# Shaping a nanobody against a Helicobacter lipoprotein carrier

A tryptophan on a β-strand, among aromatic and aliphatic neighbours, marks this site on the outer-membrane lipoprotein carrier protein of Helicobacter hepaticus. All structures and outcomes here come from computation, with nothing measured by experiment.

Target sequence: ENLQSIEADFEQIAVNEDGVPTRYEGHIIGKMPSKVKWDYKAPLQKEIYMNKNEVIMYEPRLEQVSHSRLKDKADFLSILKSAKKHNDGTYHTKVDGIEYVLFIDKAQKPERIEFVDSMGVKTTLKLKNVKLNGAISDKKFVFVPPQGVEIVELHSR

Starting nanobody: EVQLVESGGGLVKPGGSLRLSCAASGRTFSYRTMAWFRQAPGKEREFVSAISWNGSTNYADSVKGRFTISRDNAKNSLYLQMNSLRAEDTAVYYCAAFPDLPLGYSGSYLYYWGQGTLVTVSS

Co-folded model of the target and the binder:
């Protein structure tokens, strides 16, 4: 499929080793080649802007903006582009040691992504109201810091 | 900005116990996943334990049943209770705070680190 953009609502369910689920809700937009915005709305509000290896995270409750560069990452677009179909109809890809399983619905739209992170947390990302290849302005991927927020540069170890 | 300061390290005999503390500054502690990592001489830094903002915990297999992670959001403090210590637990222990990025990014992208506290387990 020739994916140029995607917009969807999401629910993220993470289950750690003690079996207690954590649920997040939000909205995601993506535009080729590498622009992604995650807008987490519940339970904790945050906005995450990704372009290539650059990450900006805005946490309004903390009045804080974090900026970092990731060396290797699985981003939403790369999973959709690189996943390969297996015998059972699911799509698989592996990035940075994590295997992602992508499920596609009957309309050929991504329905959910499942993975286990490096700490053993099992996560399901469910997508709803998926729109493919609609027009999405580049402005939606540009973060403009509000006045008075602390800007923090973060470094990997 | 978050600053993290570990304390509680020291020398202990095998089978003994220590409790590590990490004091965090700033407003961000209660909204972060907090973790402990350790690094033995000549080895790569390795994951020990994490506790999410809502209290859910994870442990490395090597420490399950012996170590207990906890947090006190009112005191902006993270703790690691270490029991049944072994010589293999000797390392510098680091407190870390995560930004909780989507899609399960590994610990290579941890953003806030403390300076470390040394734990030596020796007879």
């Amino acid at each position: 499929e020739n994916l140029q953009s995607i917009e969807a609502d999401f629910e993220q369910i993470a289950v750690n080793e003690d079996g207690v689920p954590t649920r997040y809700e939000g909205h995601i937009i993506g535009k080729m080649p590498s622009k992604v915005k995650w807008d987490y709305k519940a339970p904790l509000q945050k906005e995450i802007y990704m372009n290539k290896n650059e990450v900006i995270m805005y946490e309004p409750r903390l009045e804080q903006v974090s900026h970092s560069r990731l060396k290797d990452k699985a981003d939403f677009l790369s999973i959709l582009k690189s996943a390969k179909k297996h015998n059972d109809g699911t799509y698989h890809t592996k990035v940075d040691g994590i295997e992602y399983v992508l499920f596609i619905d009957k309309a050929q739209k991504p329905e959910r992504i499942e993975f286990v992170d490096s700490m053993g947390v099992k996560t399901t990302l469910k997508l709803k109201n998926v729109k493919l290849n609609g027009a999405i302005s580049d402005k939606k991927f540009v973060f403009v810091p509000p006045q008075g927020v602390e800007i923090v540069e973060l470094h990997s170890r | 900005e978050v600053q993290l300061v570990e304390s509680g390290g020291g020398l202990v005999k095998p089978g003994g116990s220590l409790r590590l503390s990490c004091a965090a500054s700033g407003r961000t502690f209660s909204y972060r996943t907090m973790a402990w990592f350790r690094q033995a001489p000549g080895k790569e830094r390795e994951f020990v334990s994490a506790i999410s903002w809502n209290g859910s915990t994870n442990y490395a297999d090597s420490v399950k049943g012996r170590f207990t992670i906890s947090r006190d959001n009112a005191k902006n403090s993270l703790y690691l209770q270490m029991n049944s210590l072994r010589a293999e637990d000797t390392a510098v222990y680091y407190c870390a705070a995560f930004p909780d990025l989507p899609l399960g990014y590994s610990g290579s992208y941890l953003y806030y680190w403390g300076q470390g506290t040394l734990v030596t387990v020796s007879s």

Each round mutates the parent sequence, meaning the best nanobody so far. Numbering runs sequentially along each chain and follows no antibody scheme.

## Round 1

What do p.Arg32Tyr and p.Trp53His do together? Arg32 in CDR1 forms a salt bridge with target Glu59. Trp53 in CDR2 rests against target Thr22, Tyr24, Pro43 and Leu44, hydrogen-bonding to Tyr24.

Predicted binding is reduced, and the parent sequence stays. The variant cannot be placed reliably on the target. Losing the charge pair or the broad indole ring could be responsible, but the two cannot be separated.

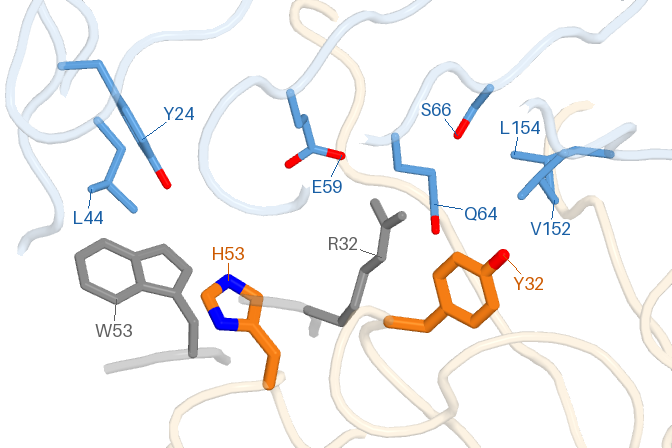
The p.Arg32Tyr and p.Trp53His sites, with old side chains gray, new ones orange and target residues, including Tyr24, Leu44 and Glu59, blue. The close-ups each come from a single predicted structure, whose polar contacts are dashed; the text counts only contacts that most of the models share.

## Round 2

How does p.Tyr31Asp fare in CDR1, where the tyrosine lies against target Leu44 and Leu62?

It improves predicted binding and is carried forward. Asp31 keeps the contact with target Leu62 and forms a salt bridge with target Arg61, suggesting that a complementary charge suits this spot better than an aromatic ring.

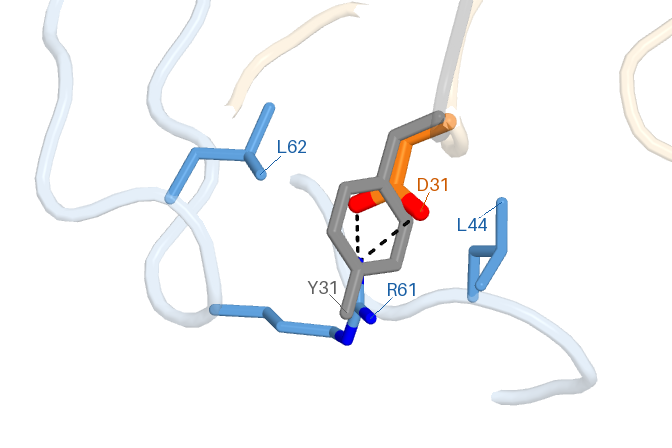
Mutation p.Tyr31Asp beside target Leu44, Arg61 and Leu62.

## Round 3

Asn58 in CDR2 touches target Asn16 and hydrogen-bonds to the target backbone at Glu17 and Met119. What follows from p.Asn58Ala?

Predicted binding is greatly reduced, so Asn58 stays. No dependable model of the complex emerges. A methyl group cannot replace the amide's hydrogen bonds, which probably fasten CDR2 to two target loops.

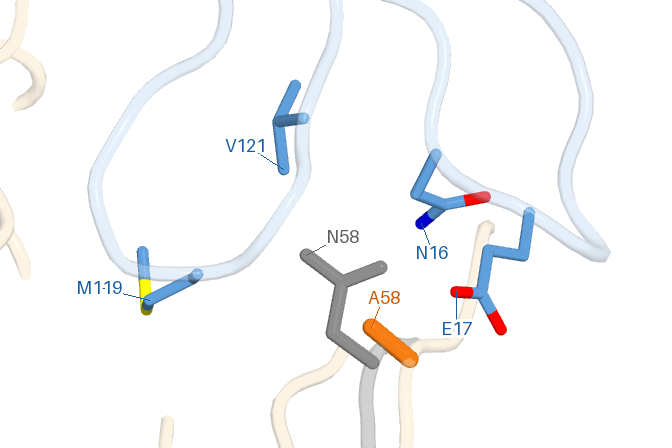
Mutation p.Asn58Ala with target Asn16, Glu17, Met119 and Val121.

## Round 4

What is the effect of p.Thr57Ser, at a CDR2 residue whose backbone hydrogen-bonds to target Asp18?

Predicted binding is essentially unchanged, and threonine is retained. Ser57 preserves that bond and adds another to Asp18 through its hydroxyl. The backbone contact, available to either residue, may matter most.

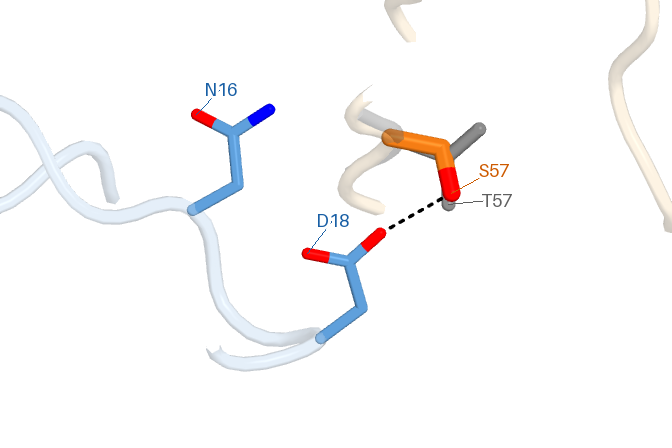
Mutation p.Thr57Ser near target Asn16 and Asp18.

## Round 5

Ser106 in CDR3 sits against target Asp96 and hydrogen-bonds to it. What does p.Ser106Asn do?

The mutation reduces predicted binding and is dropped. Asn106 loses Asp96 and only grazes target Met119. The short hydroxyl probably meets the carboxylate at a spacing the longer amide cannot match.

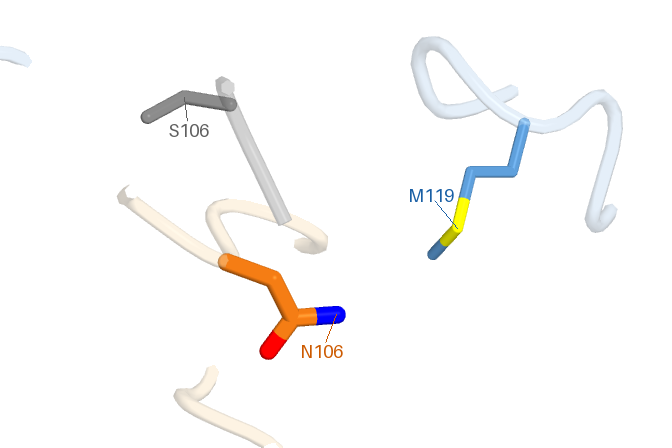
Mutation p.Ser106Asn near target Met119, with the old binder laid onto the new pose.

## Round 6

What happens with p.Leu110Ser in CDR3, where leucine just brushes target Leu154 and His155?

Predicted binding is reduced, leaving the parent sequence in place. Ser110 contacts target Leu154 and hydrogen-bonds to the backbone of target Ser156, while binder Asp31 slips off target Leu62. These mixed changes do not clearly explain the result.

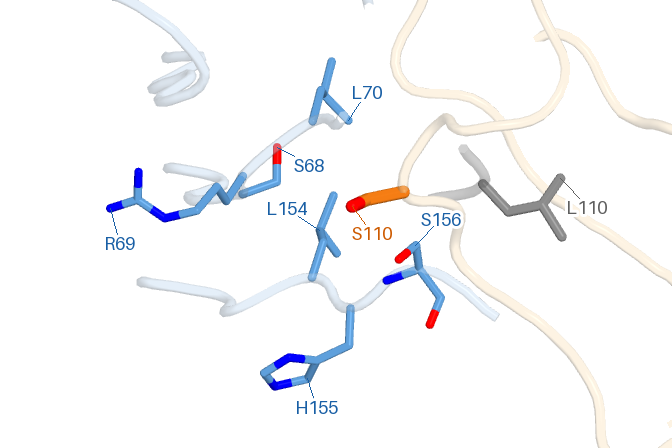
Mutation p.Leu110Ser with target Ser68, Leu154, His155 and Ser156.

## Round 7

How do p.Ser56Gly and p.Pro99Val fare as a pair? Ser56 in CDR2 touches target Asn16 and makes a backbone hydrogen bond to it, while Pro99 in CDR3 leans on target Leu154.

Predicted binding is slightly improved, and both mutations are kept. Gly56 makes little contact, whereas Val99 reaches target Met57 as well as Leu154. The added hydrophobic contact may help, though neither mutation is tested alone.

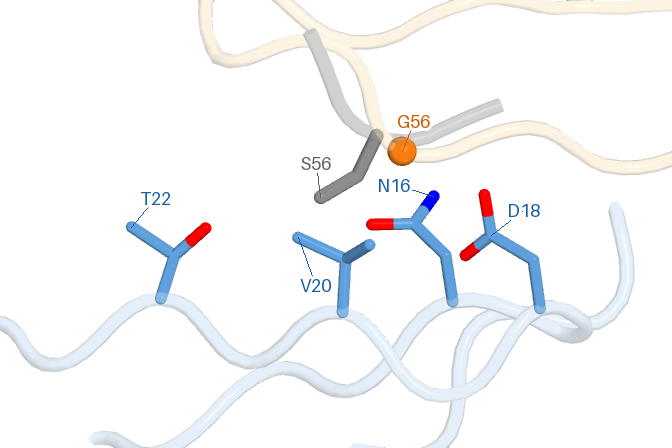
Mutation p.Ser56Gly near target Asn16, Asp18, Val20 and Thr22.

## Round 8

Leu103 in CDR3 nestles among target Trp38, Asp75, Phe76, Ile79, Tyr100 and Phe115, its backbone hydrogen-bonding to Tyr100. What comes of p.Leu103Phe?

The result is reduced predicted binding, so leucine stays. Phe103 keeps the aromatic neighbours and reaches target Ile113 and Leu125, but loses Asp75, Ile79 and the hydrogen bond. The nanobody also shifts, suggesting that the pocket accepts the larger ring only by displacing the loop.

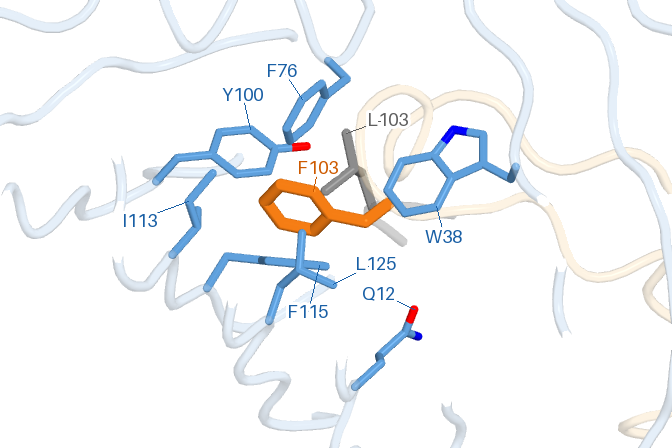
Mutation p.Leu103Phe among target Trp38, Phe76, Tyr100, Ile113, Phe115 and Leu125.

## Round 9

What does p.Phe98Val do in CDR3, where the ring rests on target Met119?

It leaves predicted binding about unchanged and is not adopted. Val98 scarcely reaches Met119, so the ring's contact apparently brings little net benefit.

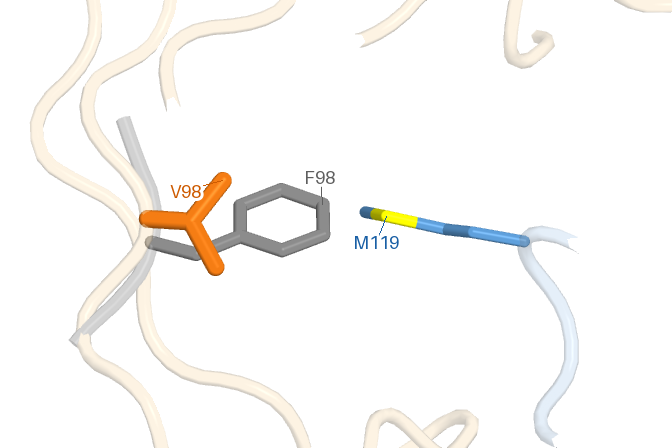
Mutation p.Phe98Val beside target Met119.

## Round 10

What if p.Trp53Val is combined with p.Ser108Leu? Trp53 covers target Thr22, Pro43 and Leu44 and hydrogen-bonds to target Tyr24. Ser108 in CDR3 hydrogen-bonds to the backbone of target Asp72.

Predicted binding is roughly unchanged, and neither is kept. Val53 only skims target Thr22, and Leu108 hardly meets target Ser118 and Arg157. New contacts elsewhere, such as binder Leu101 against target Ile48, may offset the losses. In this pairing, at least, the tryptophan appears dispensable.

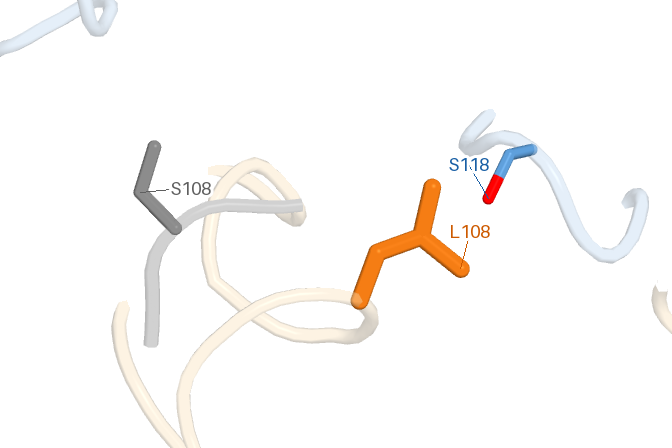
Mutation p.Ser108Leu near target Ser118, with the old binder laid onto the new pose.

## Round 11

How does the nanobody respond to p.Trp53Tyr with p.Phe98Trp? Trp53 again meets target Thr22, Tyr24, Pro43 and Leu44, and Phe98 meets target Met119.

Together they reduce predicted binding and are discarded. Tyr53 lies against Thr22 and Tyr24 without the hydrogen bond, while Trp98 still touches Met119. Since the previous round tolerates losing that bond, extra bulk at position 98 is a plausible cause, but it is not isolated.

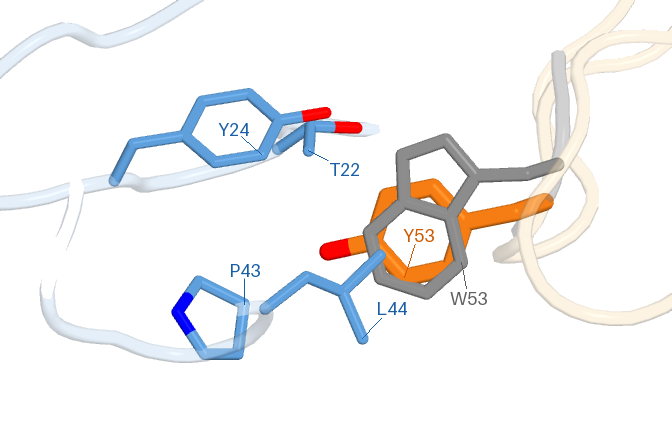
Mutation p.Trp53Tyr with target Thr22, Tyr24, Pro43 and Leu44.

## Round 12

Tyr111 in CDR3 makes only glancing contact with target His155 and Arg157. What follows from p.Tyr111Gly?

Predicted binding is improved, and Gly111 joins the parent sequence. It hardly touches target Leu154 and His155, but the backbone of binder Tyr105 gains hydrogen bonds to target Ser118. Trading an underused ring for flexible glycine may let CDR3 settle more favorably.

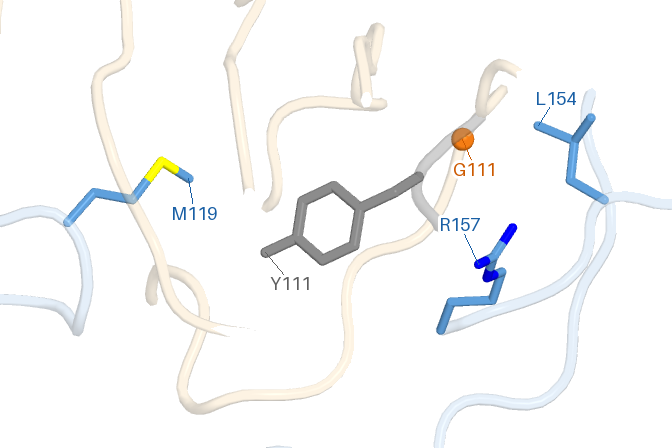
Mutation p.Tyr111Gly with target Met119, Leu154 and Arg157.

## Round 13

What is the effect of p.Leu110Asn, now that this leucine lies against target Ser68 and Leu154?

With predicted binding about unchanged, leucine remains. Asn110 touches target Ser156 and hydrogen-bonds to its backbone, while binder Leu103 loses packing against target Tyr100 and Phe115. Serine makes a similar bond in round 6, so bonding to Ser156 seems to offer no net advantage.

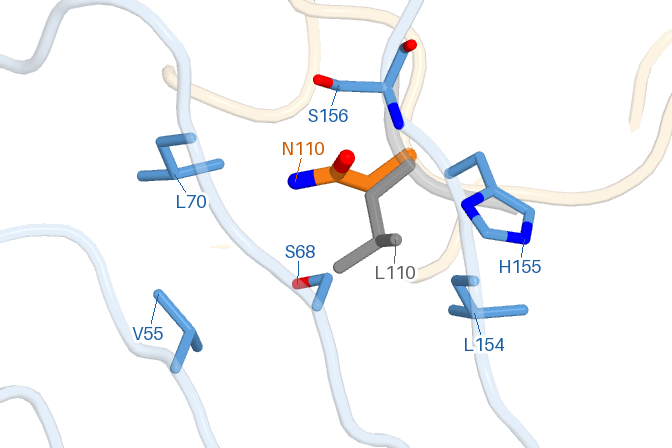
Mutation p.Leu110Asn near target Ser68, Leu154, His155 and Ser156.

## Round 14

Pro102 in CDR3 fits against target Trp38, Tyr40 and Ile48, with a backbone hydrogen bond to target Gln12. How does p.Pro102Ala fare?

Predicted binding stays essentially unchanged, and proline is retained. Ala102 still touches Trp38, and its backbone bonds to Tyr40 instead. A small nonpolar residue may be enough here.

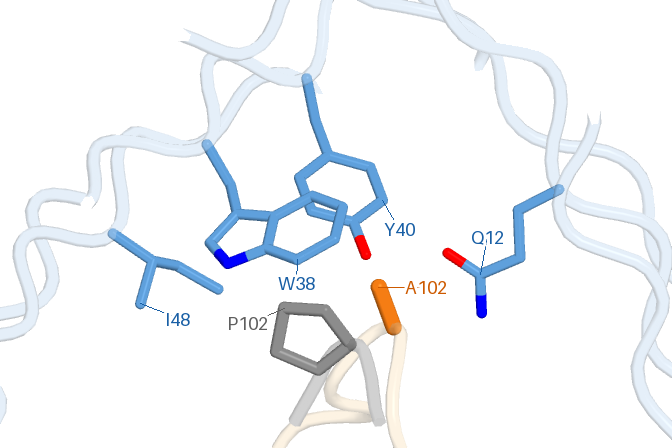
Mutation p.Pro102Ala among target Gln12, Trp38, Tyr40 and Ile48.

## Round 15

What does p.Phe98Leu do where the phenylalanine meets target Met119?

It improves predicted binding and is kept. Leu98 holds the Met119 contact, and binder Pro102 regains target Met50. Leucine may strike a balance, reaching the methionine better than valine while needing less room than phenylalanine or tryptophan.

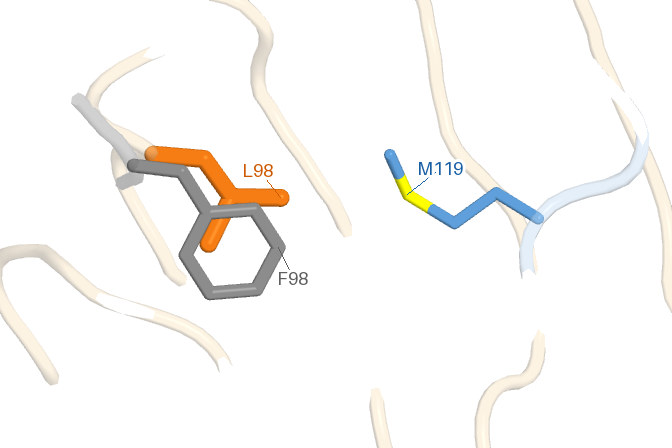
Mutation p.Phe98Leu beside target Met119.

## What does this target want from a binder?

The best design combines p.Tyr31Asp, p.Ser56Gly, p.Phe98Leu, p.Pro99Val and p.Tyr111Gly, and its predicted binding is greatly improved over the start.

Final nanobody: EVQLVESGGGLVKPGGSLRLSCAASGRTFSDRTMAWFRQAPGKEREFVSAISWNGGTNYADSVKGRFTISRDNAKNSLYLQMNSLRAEDTAVYYCAALVDLPLGYSGSYLGYWGQGTLVTVSS

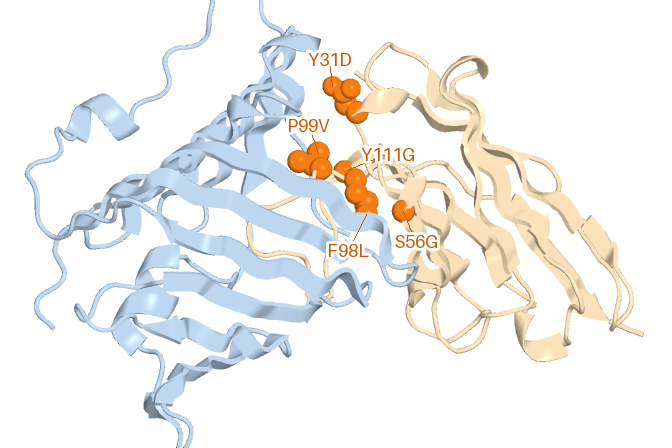
The final complex, with the target pale blue, the binder pale orange and side chains that differ from the start as orange spheres.

In CDR3, the predictions favor nonpolar side chains of modest size: Leu103 in the aromatic pocket around target Trp38, proline or alanine at 102, and Leu98 against target Met119. Val99 meets target Met57, though its slight gain comes only in combination with Gly56. Glycine is preferred to tyrosine at 111.

Around this core, they favor well-matched polar groups: Asn58 bonding to the target backbone, Ser106 beside target Asp96, and Asp31 opposite target Arg61. Binder Arg32 pairs with target Glu59, although it is never tested alone.

The changes to avoid in the binder, by these predictions, are removing the amide at 58 above all, along with phenylalanine at 103, asparagine at 106 and serine at 110. The pairs Tyr32 with His53 and Tyr53 with Trp98 are also disfavored.